Scientist: An aspartate ringed by basic antibody side chains marks this site on the target, a co-chaperone DjlA N-terminal domain-containing protein from Planctomycetota.

The target sequence is MADFPEPADERGDSAESCSDVPDGAAVFPLIPDELGIHPLLLAVIHAVVFFDGSDVEVINDAAANEALNYFATYLQRLRGPDLMRIREDMDCLIAFGKQEGWPKEEMQFLQGFLKEFGVGQGKVQQDVL

The starting antibody Fv is VH: EVQLVQSGRGLVRPGGSLRLSCAASGFTFSEYAMSWVRQGPGMGLEWVSTIKDKGDKTYYVDSVKGRFTISRDNSKDTLFLHMTSLRAEDTAVYYCAKYEKRFNSPSYIGSWGQGTLVTVSS VL: DIVMTQSPSTLSASVGDRVTITCRASQSIFMNLAWYQQKPGKAPKLLMYKADYLETGVPSRFSGSGSGTEFTLTISSLQTDDFATYYCQKEKSYPVTFGPGTKVEIK

Computed backbone of the complex, before any changes:
């Protein structure tokens, strides 16, 4: 009476729920390609979650804060069509997270992301002397 | 609703020992880091110690290292502070504190116990 | 270790006044700052976290701003319930540090 393994296709999930993520490390969920979210935005979001959301046993806090300051500096350069694309993609990601029932803290992170990094809130640099 | 109910008695002589306890309810205790924070008479808040959710890491303010031990019993949802070699400057109200977390980082304190007065005097 | 300072140490104000409290960190903490309110004889209460996120149930007259080394807590129209001492706290790293507090008193 040998057990047969179930076909992996019938489960439909990704390569299992468990990963070898170290204790205290923060990892953002994989986002489906069919959402059409800008891949650089996804890469930045995952990096921000790792640096800001990981415990000090995983990431040195001072080093993380320096990295996050540079992320904010560069994200604040978004203007015009690039900024509009990023806002649309963030709205799409937030809507997806709501549909998936993501935890409150993850939803607050997404909803506050652009504000926290000062995206679209900076002054235009006009100092040409 | 998160509740942190503190017990323990608070009058001791210098060099003495005391154990504080904090009973937690309204959340999954084993998933959250916990702290003790104290406040001396007329003073501000001073962080004393933190214990990680699994109890595998502990942190202390320098002034209590080697004298105080934070511990937790996740099967009984209880936080402890074992204090030894007590000094007059340890006189304070001691608060049990529950961290909130952002993803996996304990970050800020979302809930506080009612406080326990500890008096160290001759 | 990161030293947190607050100004002013004491502030006298009337109901309806706009009140601003400043917290400074000795080195950059990005947005990792929380604010607490404490009334005499009571435990502290969380008001804000991550510099400008308002805790659930906290009145919208409270707001926060700042990043890096300088942060503010603002009460847009002071109410009788707001006379208390306010503490900032650096989040995440150890040692955890609080500011020395700002006492808001009735004028």
């Amino acid at each position: 009476m040998a057990d047969f393994p179930e076909p992996a296709d019938e489960r439909g999930d990704s390569a299992e729920s468990c990963s070898d993520v170290p204790d205290g490390a923060a990892v953002f969920p994989l986002i489906p390609d069919e959402l059409g979210i800008h891949p650089l935005l996804l890469a930045v979001i995952h990096a921000v979650v790792f640096f800001d959301g990981s415990d000090v046993e995983v990431i040195n806090d001072a080093a993380a804060n320096e990295a996050l300051n540079y992320f904010a500096t560069y994200l604040q350069r978004l203007r015009g069509p690039d900024l509009m694309r990023i806002r649309e993609d963030m709205d799409c990601l937030i809507a997806f997270g709501k549909q998936e029932g993501w935890p409150k803290e993850e939803m607050q992170f997404l909803q506050g992301f652009l504000k926290e990094f000062g995206v679209g809130q900076g002054k235009v640099q006009q100092d040409v002397l | 609703e998160v509740q942190l109910v503190q017990s323990g008695r608070g009058l001791v002589r210098p060099g003495g020992s005391l154990r504080l306890s904090c009973a937690a309810s309204g959340f999954t205790f084993s998933e959250y880091a916990m702290s003790w924070v104290r406040q001396g008479p007329g003073m501000g808040l001073e962080w004393v110690s933190t214990i990680k959710d699994k109890g595998d890491k502990t942190y202390y303010v320098d002034s209590v290292k080697g004298r105080f031990t934070i511990s937790r019993d996740n099967s009984k949802d209880t936080l402890f502070l074992h204090m030894t070699s007590l000094r007059a400057e340890d006189t304070a109200v001691y608060y049990c504190a529950k961290y909130e977390k952002r993803f996996n980082s304990p970050s800020y304190i979302g809930s506080w116990g009612q406080g326990t007065l500890v008096t160290v005097s001759s | 270790d990161i030293v947190m300072t607050q100004s002013p140490s004491t502030l006298s104000a009337s109901v309806g006044d706009r009140v601003t409290i400043t917290c400074r960190a000795s080195q950059s903490i990005f947005m990792n700052l929380a604010w607490y309110q404490q009334k005499p004889g009571k435990a502290p209460k969380l008001l804000m976290y991550k510099a400008d996120y308002l805790e659930t149930g906290v009145p919208s007259r409270f707001s926060g701003s700042g990043s890096g080394t300088e942060f503010t807590l603002t009460i847009s129209s002071l109410q009788t319930d707001d006379f208390a001492t306010y503490y900032c706290q650096k989040e995440k790293s150890y040692p955890v540090t609080f500011g020395p507090g700002t006492k808001v008193e009735i004028k």

Colleague: That is target Asp52, which forms salt bridges with heavy Arg102 and light Lys50 while its backbone hydrogen-bonds to light Lys92. Antibody residues are marked heavy or light, all others belong to the target, and numbering runs sequentially along each chain. However believable, these structures and binding effects are computed, not measured.

Scientist: What happens with heavy p.Tyr59Glu and light p.Phe30Arg?

Colleague: This mutant is predicted to impair binding, so the start remains the working design. Heavy Tyr59 hydrogen-bonds to Glu57, whereas glutamate finds no lasting contact and may be repelled. Light Arg30 gains a salt bridge to Asp52 but gives up the phenylalanine's packing against Phe117, and neighbouring light residues lose hydrogen bonds to Asn65 and Asn69. Either substitution could be responsible.

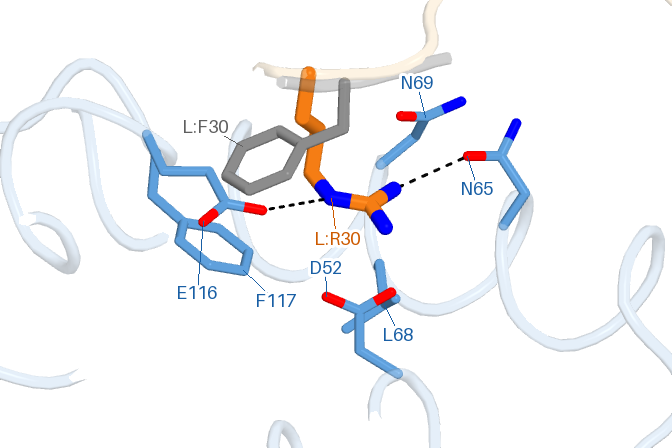
Light p.Phe30Arg, with the old binder overlaid on the new pose, shows the old side chain in gray, the new in orange and target residues including Asp52, Asn65 and Phe117 in blue. These views use one predicted model apiece and draw its polar contacts as dashes; only those that persist from model to model count as bonds in the text.

Scientist: And heavy p.Ser105Ala with light p.Met31Arg?

Colleague: Together they are predicted to improve binding, and both enter the working design. Heavy Ala105 keeps serine's backbone hydrogen bond with Gly53, which needs no hydroxyl. Light Arg31 rests against Glu116 as methionine does, but approaches the similarly charged Lys115. Glu116 gains packing from light Tyr53 and loses its salt bridge to light Lys50. These mixed changes leave the gain unexplained.

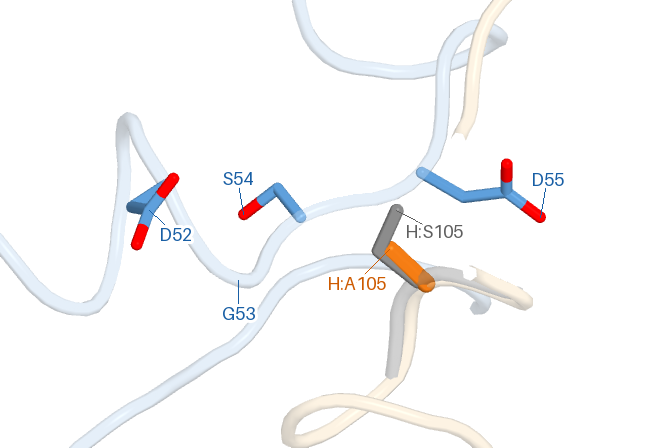
Heavy p.Ser105Ala is shown beside target Gly53, Ser54 and Asp55.

Scientist: What about heavy p.Asn104Ser alone?

Colleague: It is predicted to improve binding and is kept. Like asparagine, this CDR-H3 serine hydrogen-bonds to the backbones of Ala25 and Gly53 and touches Gly24, though it no longer packs against Ala25. A shorter polar side chain may fit more comfortably against that target loop.

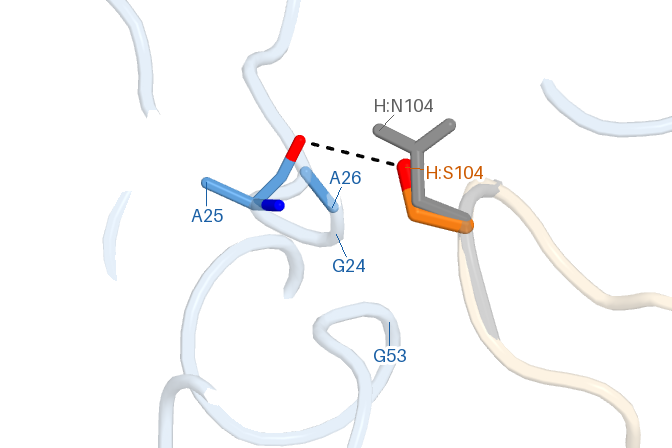
Heavy p.Asn104Ser appears with target Gly24, Ala25, Ala26 and Gly53.

Scientist: How does heavy p.Arg102Phe fare with light p.Phe30Gly, p.Asp52Ser and p.Val96Leu?

Colleague: The combination is predicted to improve binding, and all four carry forward. Heavy Phe102 trades arginine's salt bridge to Asp52 and hydrogen bond to Gln108 for packing against Asp52, Gly53 and Phe109, suggesting that this patch accepts a ring despite its charge. Light Gly30 gives up packing against Leu68 and Phe117 and only grazes Asn65. Light Ser52 exchanges a salt bridge with Lys115 for a hydrogen bond to Glu116, while light position 96 has no stable contact either way. No substitution can be credited alone.

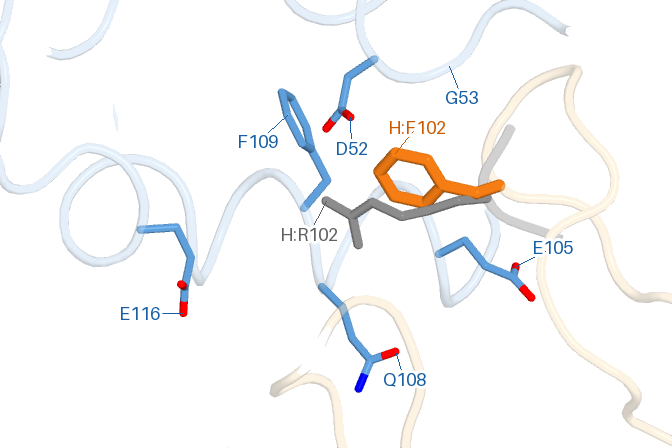
Heavy p.Arg102Phe is drawn among target Asp52, Gly53, Gln108 and Phe109.

Scientist: What of light p.Gly30Ile and p.Ser93Phe?

Colleague: They are predicted to impair binding severely and are dropped. Light Ile30 reaches Leu68, Asn69 and Phe117, and light Phe93 adds Val56 and Asn65 to serine's contact with Asp61. However, heavy Ala105 loses its packing against Asp55, and heavy Tyr108 its hydrogen bond to Glu105. Added bulk on the light side may disturb how the heavy chain sits.

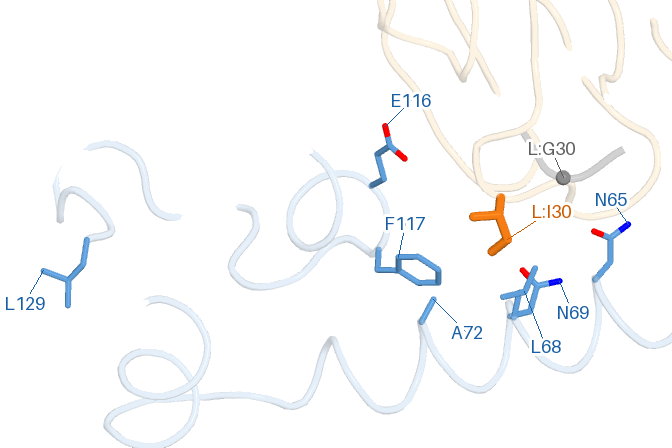
Light p.Gly30Ile is shown near target Leu68, Asn69 and Phe117.

Scientist: Take heavy p.Ser104Gln and p.Ala105His, with light p.Thr56Ala and p.Lys92Val.

Colleague: That mutant is predicted to impair binding greatly, so the working design stands. It has no reliable pose, leaving only the old contacts to consider. Heavy Ser104 and Ala105 bond to the Gly53 backbone, light Thr56 brushes Lys104, and light Lys92 pairs with Asp61 while bonding to the backbone around Asp52. Crowding near Gly53 and losing the lysine are both plausible causes.

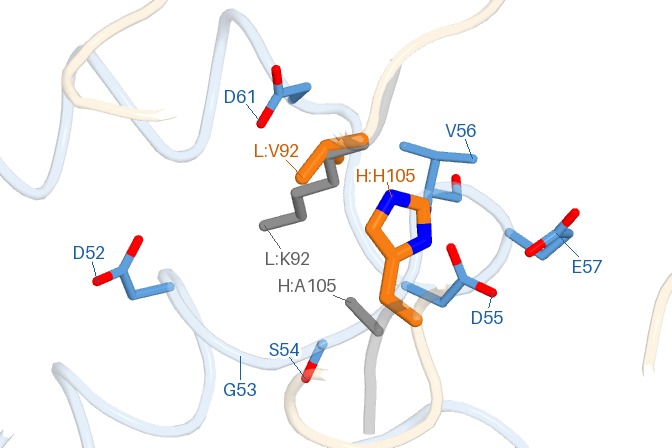
Light p.Lys92Val and heavy p.Ala105His are overlaid on the earlier design's pose near target Gly53, Asp55 and Asp61.

Scientist: What does the reversal, light p.Arg31Met, do?

Colleague: Restoring methionine is predicted to impair binding, so arginine stays. Both side chains lie against Glu116, but in the current working design arginine also forms a salt bridge with it. This isolated change suggests that the charge pairing helps.

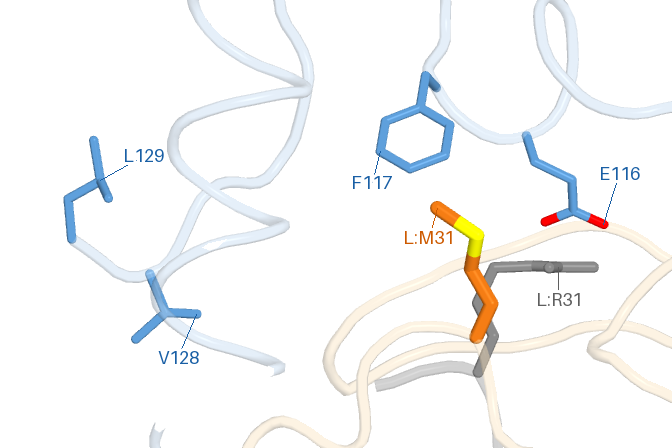
Light p.Arg31Met appears beside target Glu116, Phe117 and Leu129.

Scientist: And heavy p.Phe103Met with p.Ala105Pro?

Colleague: The pair is predicted to impair binding sharply and is set aside. Heavy Met103 retains Val49, Glu106 and Phe109 but loses the ring's contacts with Phe28 and Gly53. Proline has no backbone NH to donate, and heavy positions 104 and 105 both lose their hydrogen bonds with Gly53. Poorer packing, broken backbone pairing or both could account for it.

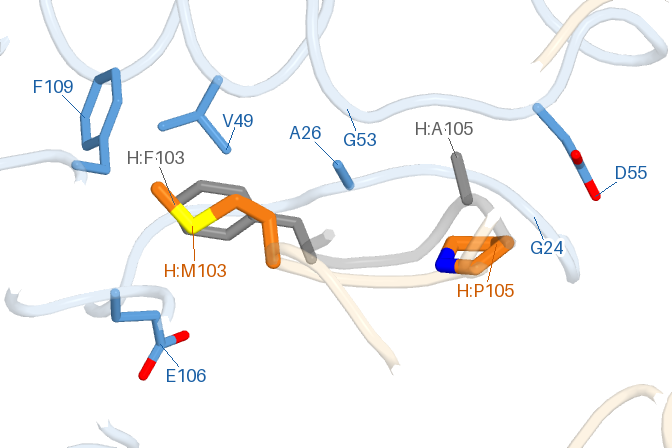
Heavy p.Phe103Met and p.Ala105Pro are drawn with target Val49, Gly53, Asp55 and Phe109.

Scientist: How about heavy p.Tyr99Leu and p.Glu100Gly?

Colleague: These are predicted to improve binding and join the working design. Neither new residue holds a contact with the target, nor does the old tyrosine. Heavy Glu100, though, sits near Glu105, so removing it plausibly relieves repulsion. Either substitution might also affect the shape of CDR-H3.

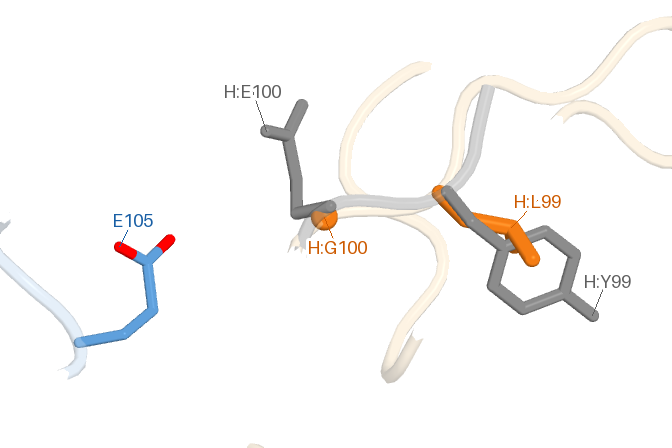
Heavy p.Glu100Gly and p.Tyr99Leu are shown with target Glu105.

Scientist: What does light p.Leu54Tyr do?

Colleague: It is predicted to leave binding essentially unchanged, and leucine stays. This CDR-L2 position bonds to Gln108 through its own backbone, which either residue can supply.

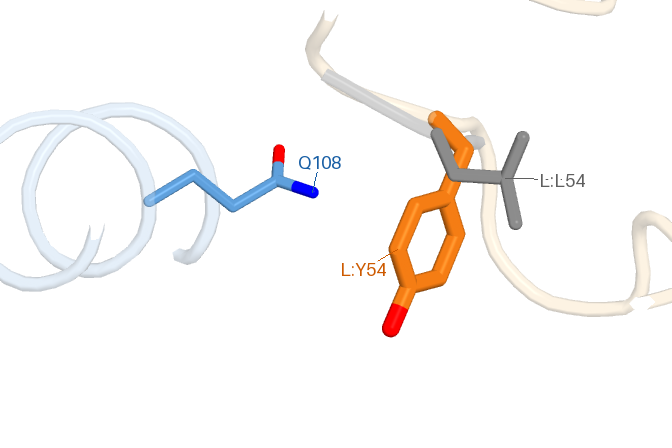
Light p.Leu54Tyr appears beside target Gln108.

Scientist: And heavy p.Phe102Lys with light p.Tyr49Phe?

Colleague: This mutant is predicted to impair binding markedly, and neither change is kept. Heavy Lys102 merely skims Gly53 and Phe109, where the ring packs, and forms no salt bridge with Asp52. In the framework, light Phe49 still touches Glu105 but, lacking the hydroxyl, loses tyrosine's hydrogen bond and packing with Gln108. Both losses may contribute.

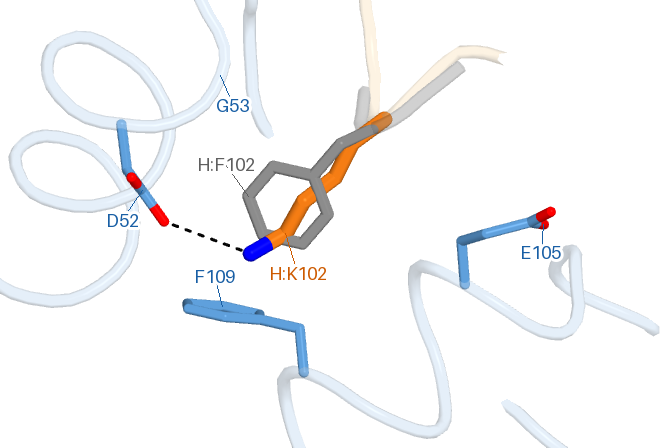
Heavy p.Phe102Lys is shown among target Asp52, Gly53 and Phe109.

Scientist: What follows from heavy p.Tyr108Thr and light p.Asn32Tyr?

Colleague: Together they are predicted to impair binding greatly, so both are discarded. Heavy Thr108 scarcely reaches Glu105, losing tyrosine's hydrogen bond. Light Tyr32 bonds to Asp52 instead of asparagine's partner, Asp61. The pose shifts, and heavy Phe102 and Phe103 lose packing against Asp52 and Gly53 respectively. Perhaps the larger light side chain pushes the antibody out of place.

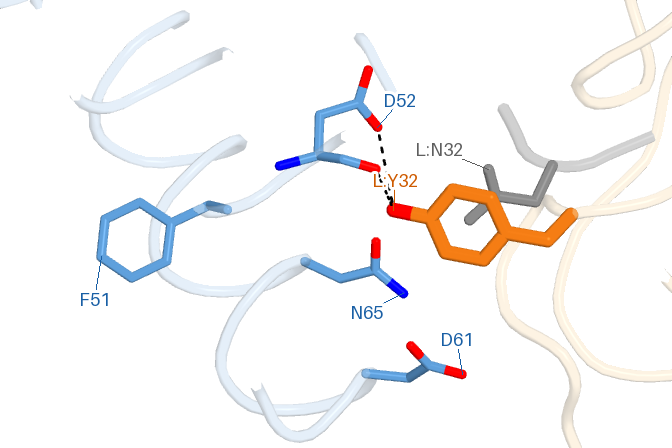
Light p.Asn32Tyr is drawn near target Asp52, Asp61 and Asn65.

Scientist: What about light p.Lys92Met by itself?

Colleague: That substitution is predicted to impair binding severely, so lysine stays. This CDR-L3 lysine lies against Val56, forms a salt bridge with Asp61 and hydrogen-bonds to the backbones of Asp52 and Ser54. The mutant cannot be placed with confidence, but methionine is similarly long and lacks the charged amine, pointing to that group as the important part.

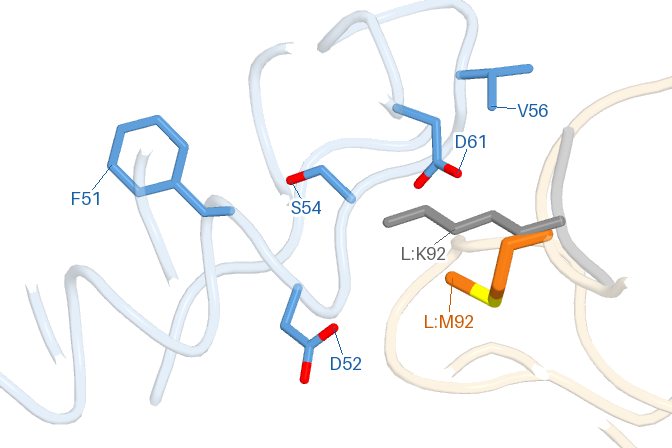
Light p.Lys92Met is overlaid on the earlier design's pose beside target Asp52, Ser54, Val56 and Asp61.

Scientist: And heavy p.Ser104Arg and p.Tyr108Phe, with light p.Tyr53Arg and p.Tyr94Arg?

Colleague: The set is predicted to impair binding and is not adopted. Where the light tyrosines offer packing, light Arg53 forms salt bridges with Asp52 and Glu116, and light Arg94 with Asp55 and Glu57. But heavy Arg104 loses serine's bonds to Ala25 and Gly53, heavy Phe108 touches Glu105 without hydrogen bonding, and heavy Lys54 loses its salt bridge to Asp23. The new charge pairs apparently cannot compensate.

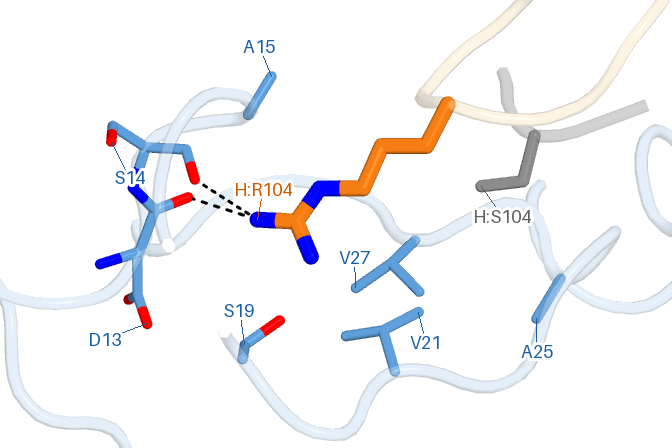
Heavy p.Ser104Arg, with the old binder overlaid on the new pose, appears near target Val21, Ala25 and Val27.

Scientist: Which design comes out best overall?

Colleague: The working design, carrying heavy p.Tyr99Leu, p.Glu100Gly, p.Arg102Phe, p.Asn104Ser and p.Ser105Ala, with light p.Phe30Gly, p.Met31Arg, p.Asp52Ser and p.Val96Leu. Together these are predicted to improve binding greatly over the start, with a confidently modelled interface.

Its sequence is VH: EVQLVQSGRGLVRPGGSLRLSCAASGFTFSEYAMSWVRQGPGMGLEWVSTIKDKGDKTYYVDSVKGRFTISRDNSKDTLFLHMTSLRAEDTAVYYCAKLGKFFSAPSYIGSWGQGTLVTVSS VL: DIVMTQSPSTLSASVGDRVTITCRASQSIGRNLAWYQQKPGKAPKLLMYKASYLETGVPSRFSGSGSGTEFTLTISSLQTDDFATYYCQKEKSYPLTFGPGTKVEIK

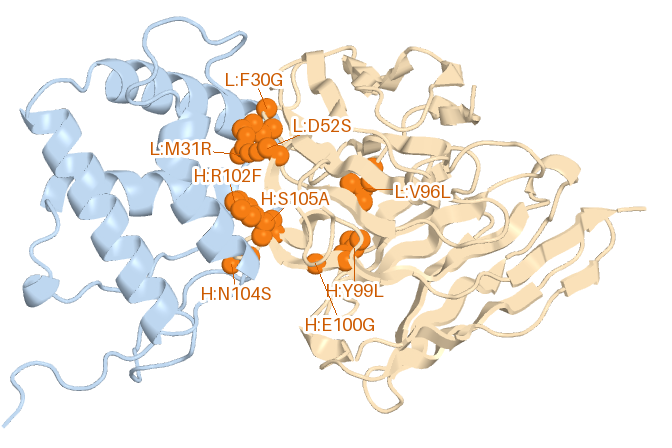
The whole final complex shows the target in pale blue and the binder in pale orange, with side chains that differ from the start as orange spheres.

Scientist: So what does this target want from a binder?

Colleague: The predictions favor precisely placed positive charges, especially light Lys92 at Asp61 and light Arg31 at Glu116. They also favor aromatic rings at heavy 102 and 103 against Gly53 and Phe109, followed by small residues at heavy 104 and 105 that pair with the Gly53 backbone. The favored design keeps hydrogen bonds from heavy Tyr108 to Glu105, light Tyr49 to Gln108 and light Asn32 to Asp61. Less certainly, since the changes come in groups, the predictions argue against acids facing Glu57 or Glu105, proline at heavy 105, bulk at light 32 or 93, and extra salt bridges bought at the expense of backbone pairing.